# Designing a nanobody against azurin

The target is bacterial azurin: MQYDNNELTAPATCKEITVTLHHTGKLAKEAMGHNWVLVNTPDVAAVANAGMAAGLASNYVAAGDKRVLAATKVVGGGESTSVTFSTAALKKGGSYAYLCTFPGHYALMHGTFKFE

The starting nanobody, numbered sequentially along its chain: QVQLVESGGGSVQAGGSLRLSCAASGRTISNYVLAWFRQAPGKERENVAVIEWDGGFTYYAESVKGRFTISRDNAKNTVYLQMNSLKPEDTAVYYCAAIEIRNRGGKLEEEEYYWGQGTQVTVSS

Modelled complex:
Amino acid sequence: MQYDNNELTAPATCKEITVTLHHTGKLAKEAMGHNWVLVNTPDVAAVANAGMAAGLASNYVAAGDKRVLAATKVVGGGESTSVTFSTAALKKGGSYAYLCTFPGHYALMHGTFKFE
Amino acid sequence: QVQLVESGGGSVQAGGSLRLSCAASGRTISNYVLAWFRQAPGKERENVAVIEWDGGFTYYAESVKGRFTISRDNAKNTVYLQMNSLKPEDTAVYYCAAIEIRNRGGKLEEEEYYWGQGTQVTVSS
């Protein structure tokens, strides 16, 4: 059985989810930062573009962006970060995506989040 | 796996210029983040410049900003570092790196680094 490395699954019985991001690289967050951002699938490109314009000081997420369901801060190599969020707004079988919003990263750093 | 070979190093007087090249083989570099690092004697290897796969984002260490330019030519499978206005403190072994990002959302963000053997740059006063 093969699994898609671009897919995360959480059981729909979960009321709260914690996602931990470990950045295993060698570059500072200014050069090669990573975050984890959860959105509804149609919003990926718009959230990434708004985040790029918002800049690193805003962790590459535009302030008050209502399309963002959950987000970590941006971390650099050797660092870790977590977000804990309620599933109250998620629907079983809904269409969700995760991405990194650091400029240009979402092209290769995105995937499906299944809430089943 | 990608293999990287640097060239273009050498000795130059302060104020001079050198252009480093890094030729890749085994895989195309089109999906890699490319970077130059350098290591002076007794110091840790440090990042000098980064360029993303499409060239849309670049980063330079403050010590080289305005003097060094990273570029990539995906058709030639090559990354370059143009070094102008060289200073003695730029003396180091320069390493090309290709960085493969594996998409693991939520879990470990796995970055895999492939390194060249390095090329010596010596800047005399």

All structures and binding effects described here are predictions from computer-built interfaces, not measurements.

## Leucine in place of Lys107, phenylalanine in place of Tyr113

With these replacements in the binder's CDR3 loop, the mutant scores below the baseline, the best design so far. Leucine gains packing against the target's Leu8 and Trp36, but phenylalanine lacks the hydroxyl that hydrogen-bonds to azurin's Lys26 backbone. The binder's Glu111 also loses its bond to target His34. These losses may outweigh the gains.

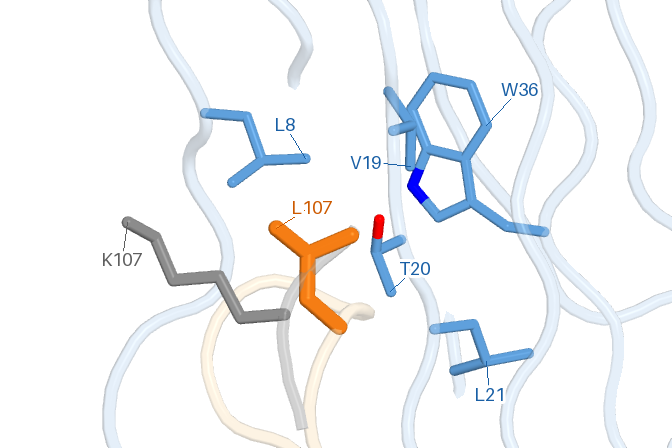
Leucine (orange, new) in place of Lys107 (gray, old), with target residues including Leu8 and Trp36 in blue. Throughout, dashed lines are the polar contacts of just the one model drawn; a bond that most other predictions lack is treated as absent in the text.

## Glutamine in place of Glu111

Predicted affinity falls with this CDR3 replacement. Glutamine keeps the hydrogen bond to the target's His34 and the contact with Gly25, but stops packing against Met32. Since the two side chains are similar in size, glutamate's charge may matter.

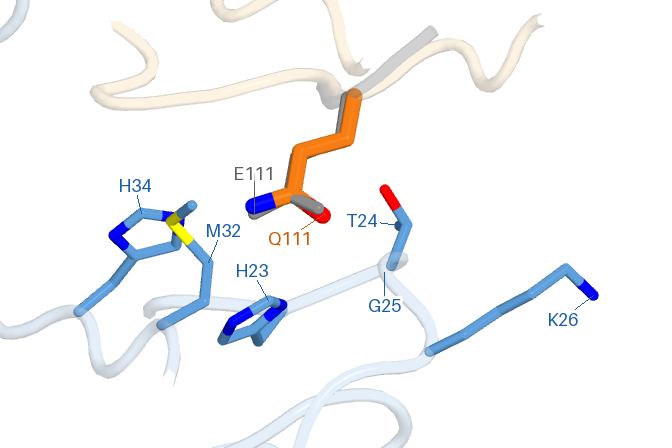
Glutamine in place of Glu111, with target Gly25, Met32 and His34.

## Valine in place of Tyr113

Computed binding goes down. Valine is short and nonpolar, so it only grazes azurin's Lys26 and cannot hydrogen-bond to its backbone. The binder's framework residue Trp115 loses that lysine too. New contacts elsewhere in CDR3 apparently do not compensate.

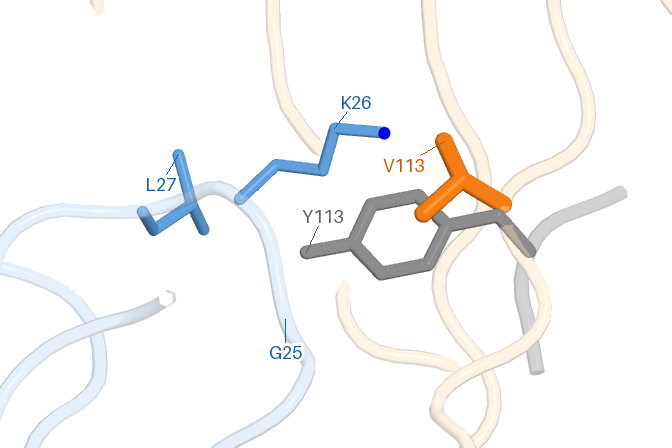
Valine in place of Tyr113, with target Gly25, Lys26 and Leu27.

## Tyrosine in place of Asn103, phenylalanine in place of Gly105, leucine in place of Glu111

This CDR3 mutant ranks far worse. No reliable bound structure emerges, so its contacts cannot be read. The replacements add bulk and remove side chains that hydrogen-bond to the target's His110 backbone and His34; any of them could be responsible.

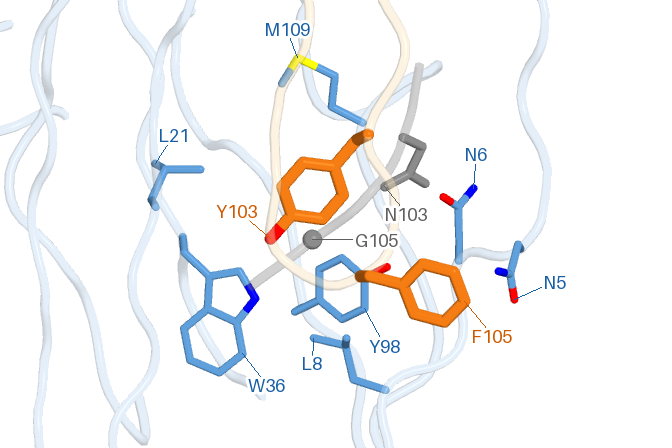
Tyrosine in place of Asn103 and phenylalanine in place of Gly105, with target Asn6, Leu8 and Met109.

## Leucine in place of Val50, serine in place of Gly106, glutamate in place of Tyr113

Together these lower predicted affinity. In CDR2, leucine trades valine's contact with target Leu27 for Ala31, while the CDR3 serine makes little contact. Glutamate forms a salt bridge with azurin's Lys26, but tyrosine's backbone bond and the binder's Trp115 contact disappear. Pairing opposite charges is not enough in this combination.

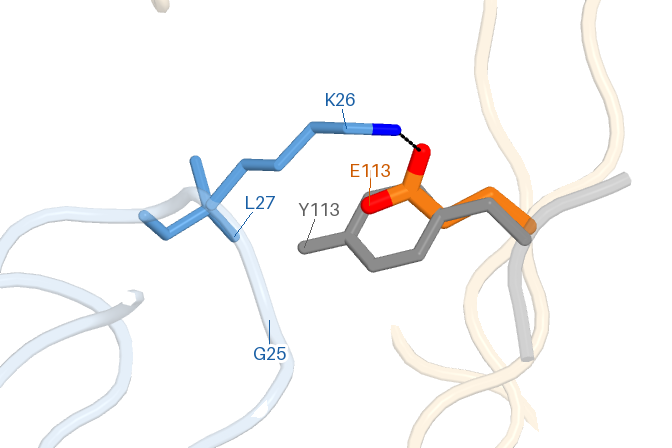
Glutamate in place of Tyr113, with target Lys26 and its neighbors.

## Aspartate in place of Phe57

Computed binding goes down sharply with this CDR2 replacement. Phenylalanine lies against the target's Phe102 and Pro103, whereas aspartate only brushes the proline. A small, charged group is probably a poor cover for these nonpolar rings.

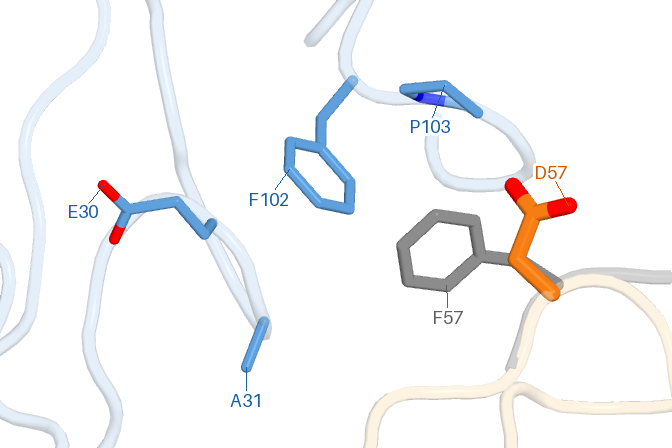
Aspartate in place of Phe57, with target Phe102 and Pro103.

## Methionine in place of Asn31, aspartate in place of Glu110

Predicted affinity rises, and this mutant becomes the baseline. In CDR1, the longer, hydrophobic methionine packs against azurin's Leu108, which asparagine hardly reaches. CDR3 position 110 stays on the fringe of target Thr24. Methionine is the likelier contributor, although it is not tested alone.

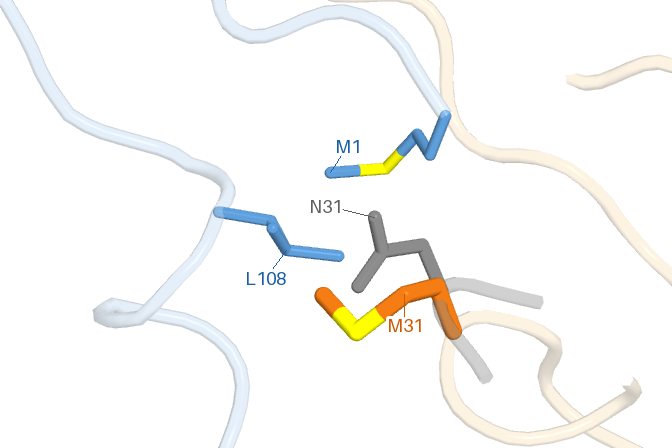
Methionine in place of Asn31, with target Met1 and Leu108.

## Arginine in place of Phe57, lysine in place of Arg104

The mutant scores below the new baseline. Arginine hydrogen-bonds to the target's Glu30 and Ala31 backbones and still meets Phe102, but gives up Pro103. The binder's Glu52 loses its bond to target His105, while the CDR3 lysine gains a backbone bond to Asn6. As with aspartate, the aromatic ring seems hard to replace.

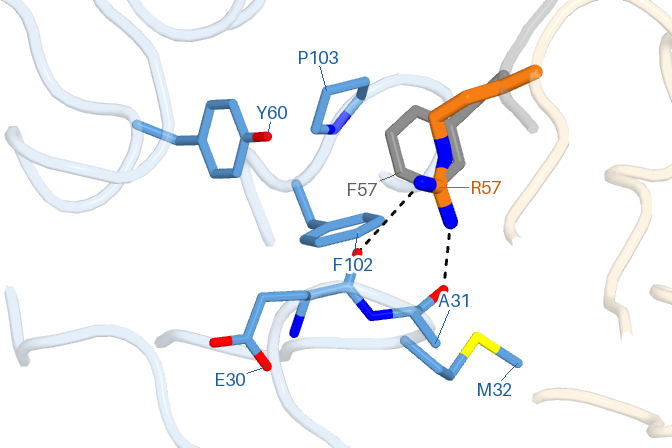
Arginine in place of Phe57, with target Glu30, Ala31, Phe102 and Pro103.

## Leucine in place of Ile99, glycine in place of Arg104, serine in place of Gly106

A large fall in predicted affinity follows. These CDR3 positions make little contact before or after, yet the binder's Glu109 loses target Leu21 and its Glu111 loses Met32. Moving a glycine may alter the loop's preferred shape, but direct contacts do not explain so large a drop.

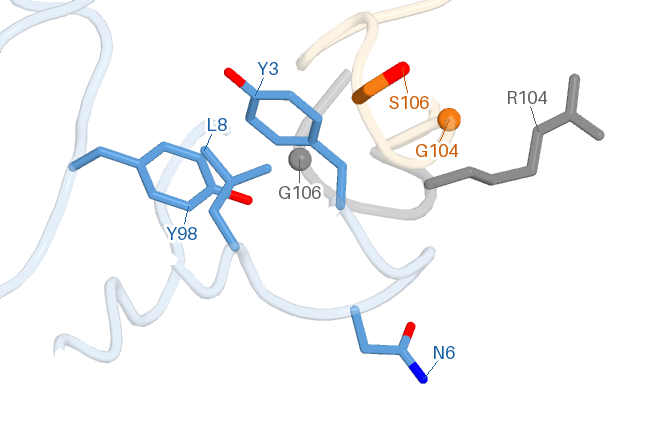
Glycine in place of Arg104 and serine in place of Gly106, with target Asn6, Leu8 and Tyr98.

## Aspartate in place of Glu109, glutamate in place of Asp110

Computed binding is essentially unchanged, and the baseline stays. Aspartate still lies along azurin's Leu21, His22 and His23 and keeps one backbone bond to Thr24, while position 110 remains peripheral. This stretch of CDR3 seems to tolerate exchanging its acids.

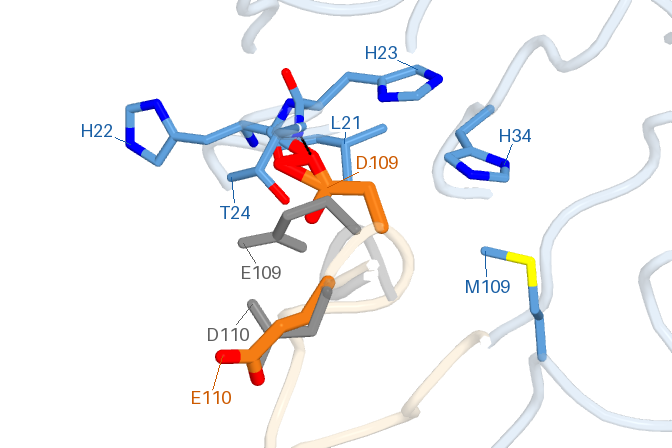
Aspartate in place of Glu109 and glutamate in place of Asp110, with target Leu21 through Thr24.

## Phenylalanine in place of Tyr32, leucine in place of Ile101, glycine in place of Glu109

This mutant ranks better and is carried forward. The CDR1 phenylalanine, like tyrosine, makes no lasting contact, and leucine preserves CDR3's packing on target Met32 and Met109. Glycine sheds glutamate's packing but keeps the backbone bonding to Thr24. The binder's Ile99, Leu108 and Tyr113 gain contacts with azurin's Met32, Trp36 and Gly25, respectively. The loop may settle more closely, though no single replacement can take credit.

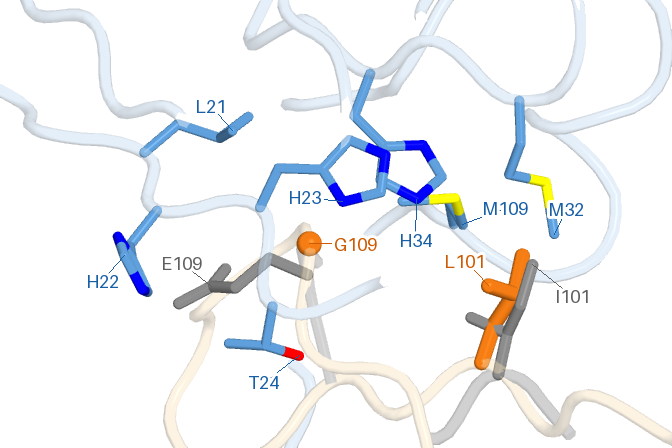
Glycine in place of Glu109 and leucine in place of Ile101, with target Thr24, Met32 and Met109.

## Threonine in place of Glu111

The mutant scores far below the baseline. Threonine loses the hydrogen bonds to the target's His34 and Thr24 and the packing on Gly25 and Met32. The binder's Gly106 and Gly109 lose backbone bonds as well. Glutamate's reach probably helps anchor the loop, which would explain why glutamine costs less.

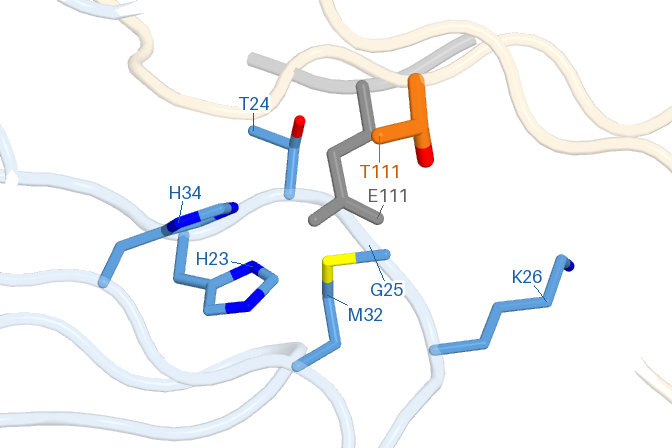
Threonine in place of Glu111, with target Thr24, Gly25, Met32 and His34.

## Serine in place of Arg102

Computed binding goes up, making this the baseline. Arginine only skims azurin's Gln2 and Asp4, and serine only skims Met109. Nearby in CDR3, the backbones of Asn103 and Gly105 gain hydrogen bonds to target Tyr98, although bonds to His110 and Asn5 are lost. The benefit is probably indirect, with a smaller residue letting the loop rearrange.

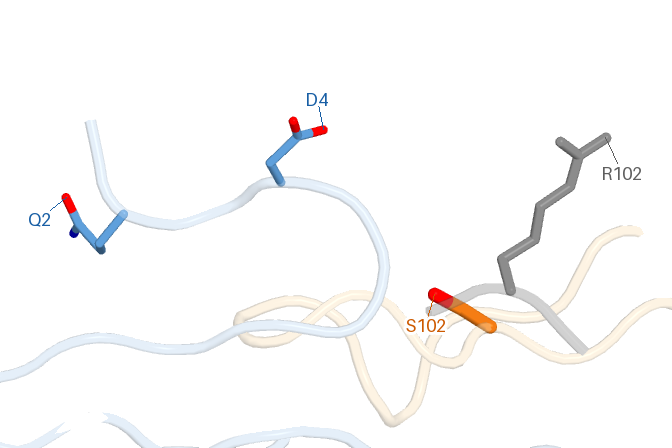
Serine in place of Arg102, with target Gln2 and Asp4.

## Methionine in place of Asn103, phenylalanine in place of Gly106, methionine in place of Tyr113

These CDR3 replacements rank worse. Met103 packs extensively against the target, including Trp36, Tyr98 and Met109, but phenylalanine finds no stable partner and Met113 lacks the bond to azurin's Lys26 backbone. The binder's Trp53 also loses target His105. Added packing at one position apparently fails to offset the disturbance elsewhere.

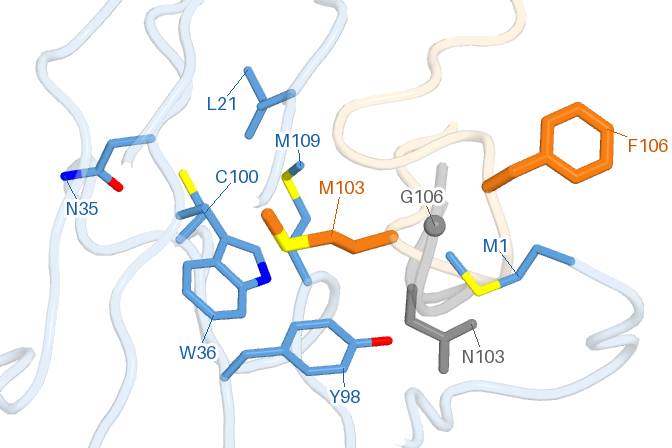
Methionine in place of Asn103 and phenylalanine in place of Gly106, with target Trp36, Tyr98 and Met109.

## Threonine in place of Gly105

Predicted affinity falls. Threonine packs against azurin's Leu8 and hydrogen-bonds to the Glu7 backbone, but forfeits glycine's backbone bonds to Asn5 and Tyr98. Those bonds may require a close approach or a bend that a branched side chain hinders.

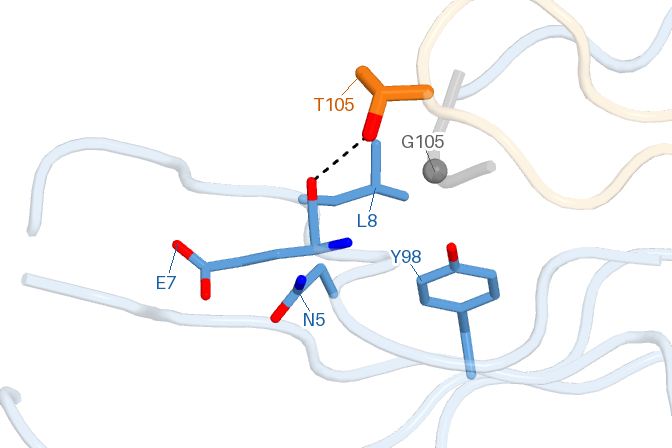
Threonine in place of Gly105, with target Asn5, Glu7, Leu8 and Tyr98.

## Leucine in place of Trp53, histidine in place of Leu101, histidine in place of Glu111

The mutant ranks far worse. Its bound structure is too uncertain to interpret. In the baseline, CDR2's Trp53 covers target His105 and Leu108, while CDR3's Leu101 meets Met32 and Met109 and Glu111 bonds to His34. Three contact sites change at once, so their costs cannot be separated.

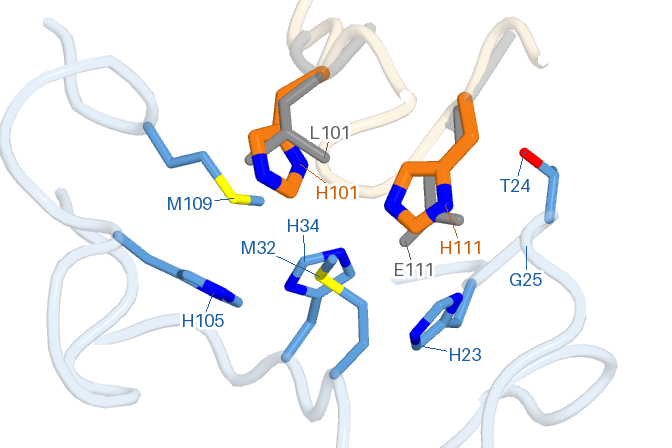
Histidines in place of Leu101 and Glu111, with target Met32, His34 and Met109.

## Lysine in place of Arg104, proline in place of Leu108

Computed binding goes down with this CDR3 pair. Lysine loses arginine's packing on target Asn5. Proline retains leucine's contacts with azurin's Leu21 and Met109 but not Trp36 or Tyr98, and the loop's backbone bonds to Tyr98 vanish. Its short, rigid ring may fit this hydrophobic patch poorly, though lysine could also contribute.

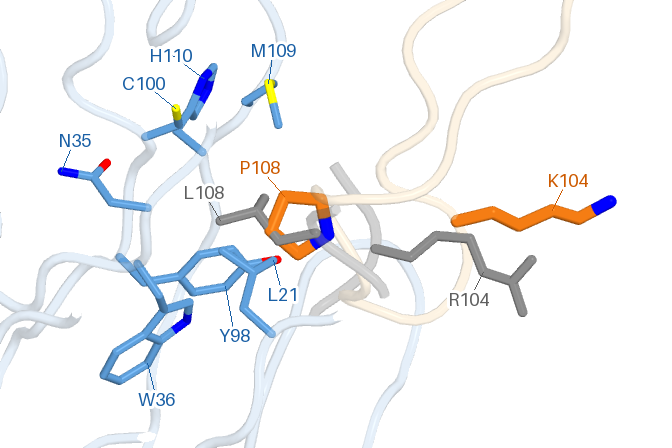
Lysine in place of Arg104 and proline in place of Leu108, with target Leu21, Trp36, Tyr98 and Met109.

## What the predictions favor against azurin

The best design carries Met31, Phe32, Leu101, Ser102, Gly109 and Asp110. It scores far above the starting nanobody and has a confidently modelled interface.

Its sequence is: QVQLVESGGGSVQAGGSLRLSCAASGRTISMFVLAWFRQAPGKERENVAVIEWDGGFTYYAESVKGRFTISRDNAKNTVYLQMNSLKPEDTAVYYCAAIELSNRGGKLGDEEYYWGQGTQVTVSS

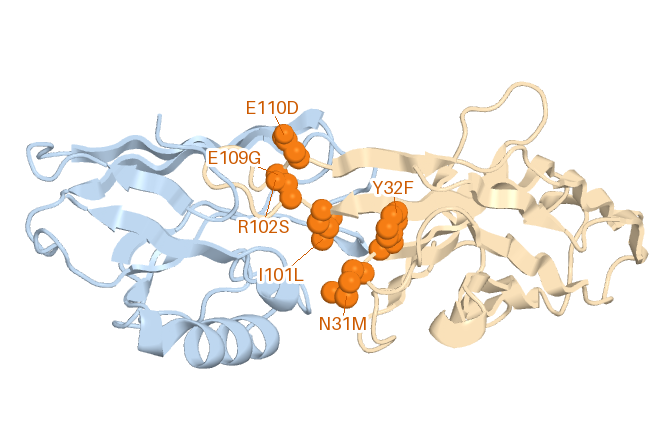
The final complex, with azurin pale blue, the nanobody pale orange and changed side chains as orange spheres.

The predictions favor hydrophobic side chains over azurin's nonpolar patches. The binder's Phe57 covers target Phe102 and Pro103, its Met31 and Trp53 meet target Leu108, and its Leu101 meets Met32 and Met109. The binder's own Leu108 lies against azurin's Leu21, Trp36, Tyr98 and Met109. Of these positions, only 57 is tested alone.

Among the binder's polar residues, the predictions prefer glutamate at 111, reaching target His34, and tyrosine at 113, bonding to the Lys26 backbone. Small residues suit the CDR3 loop: serine at 102, glycine at 105 and, less certainly, glycine at 109.

They disfavor charge at binder position 57, a shorter or neutral residue at 111, loss of the tyrosine at 113 and a larger residue at 105. Extra contacts are a poor guide when they come at the expense of the loop's existing hydrogen bonds.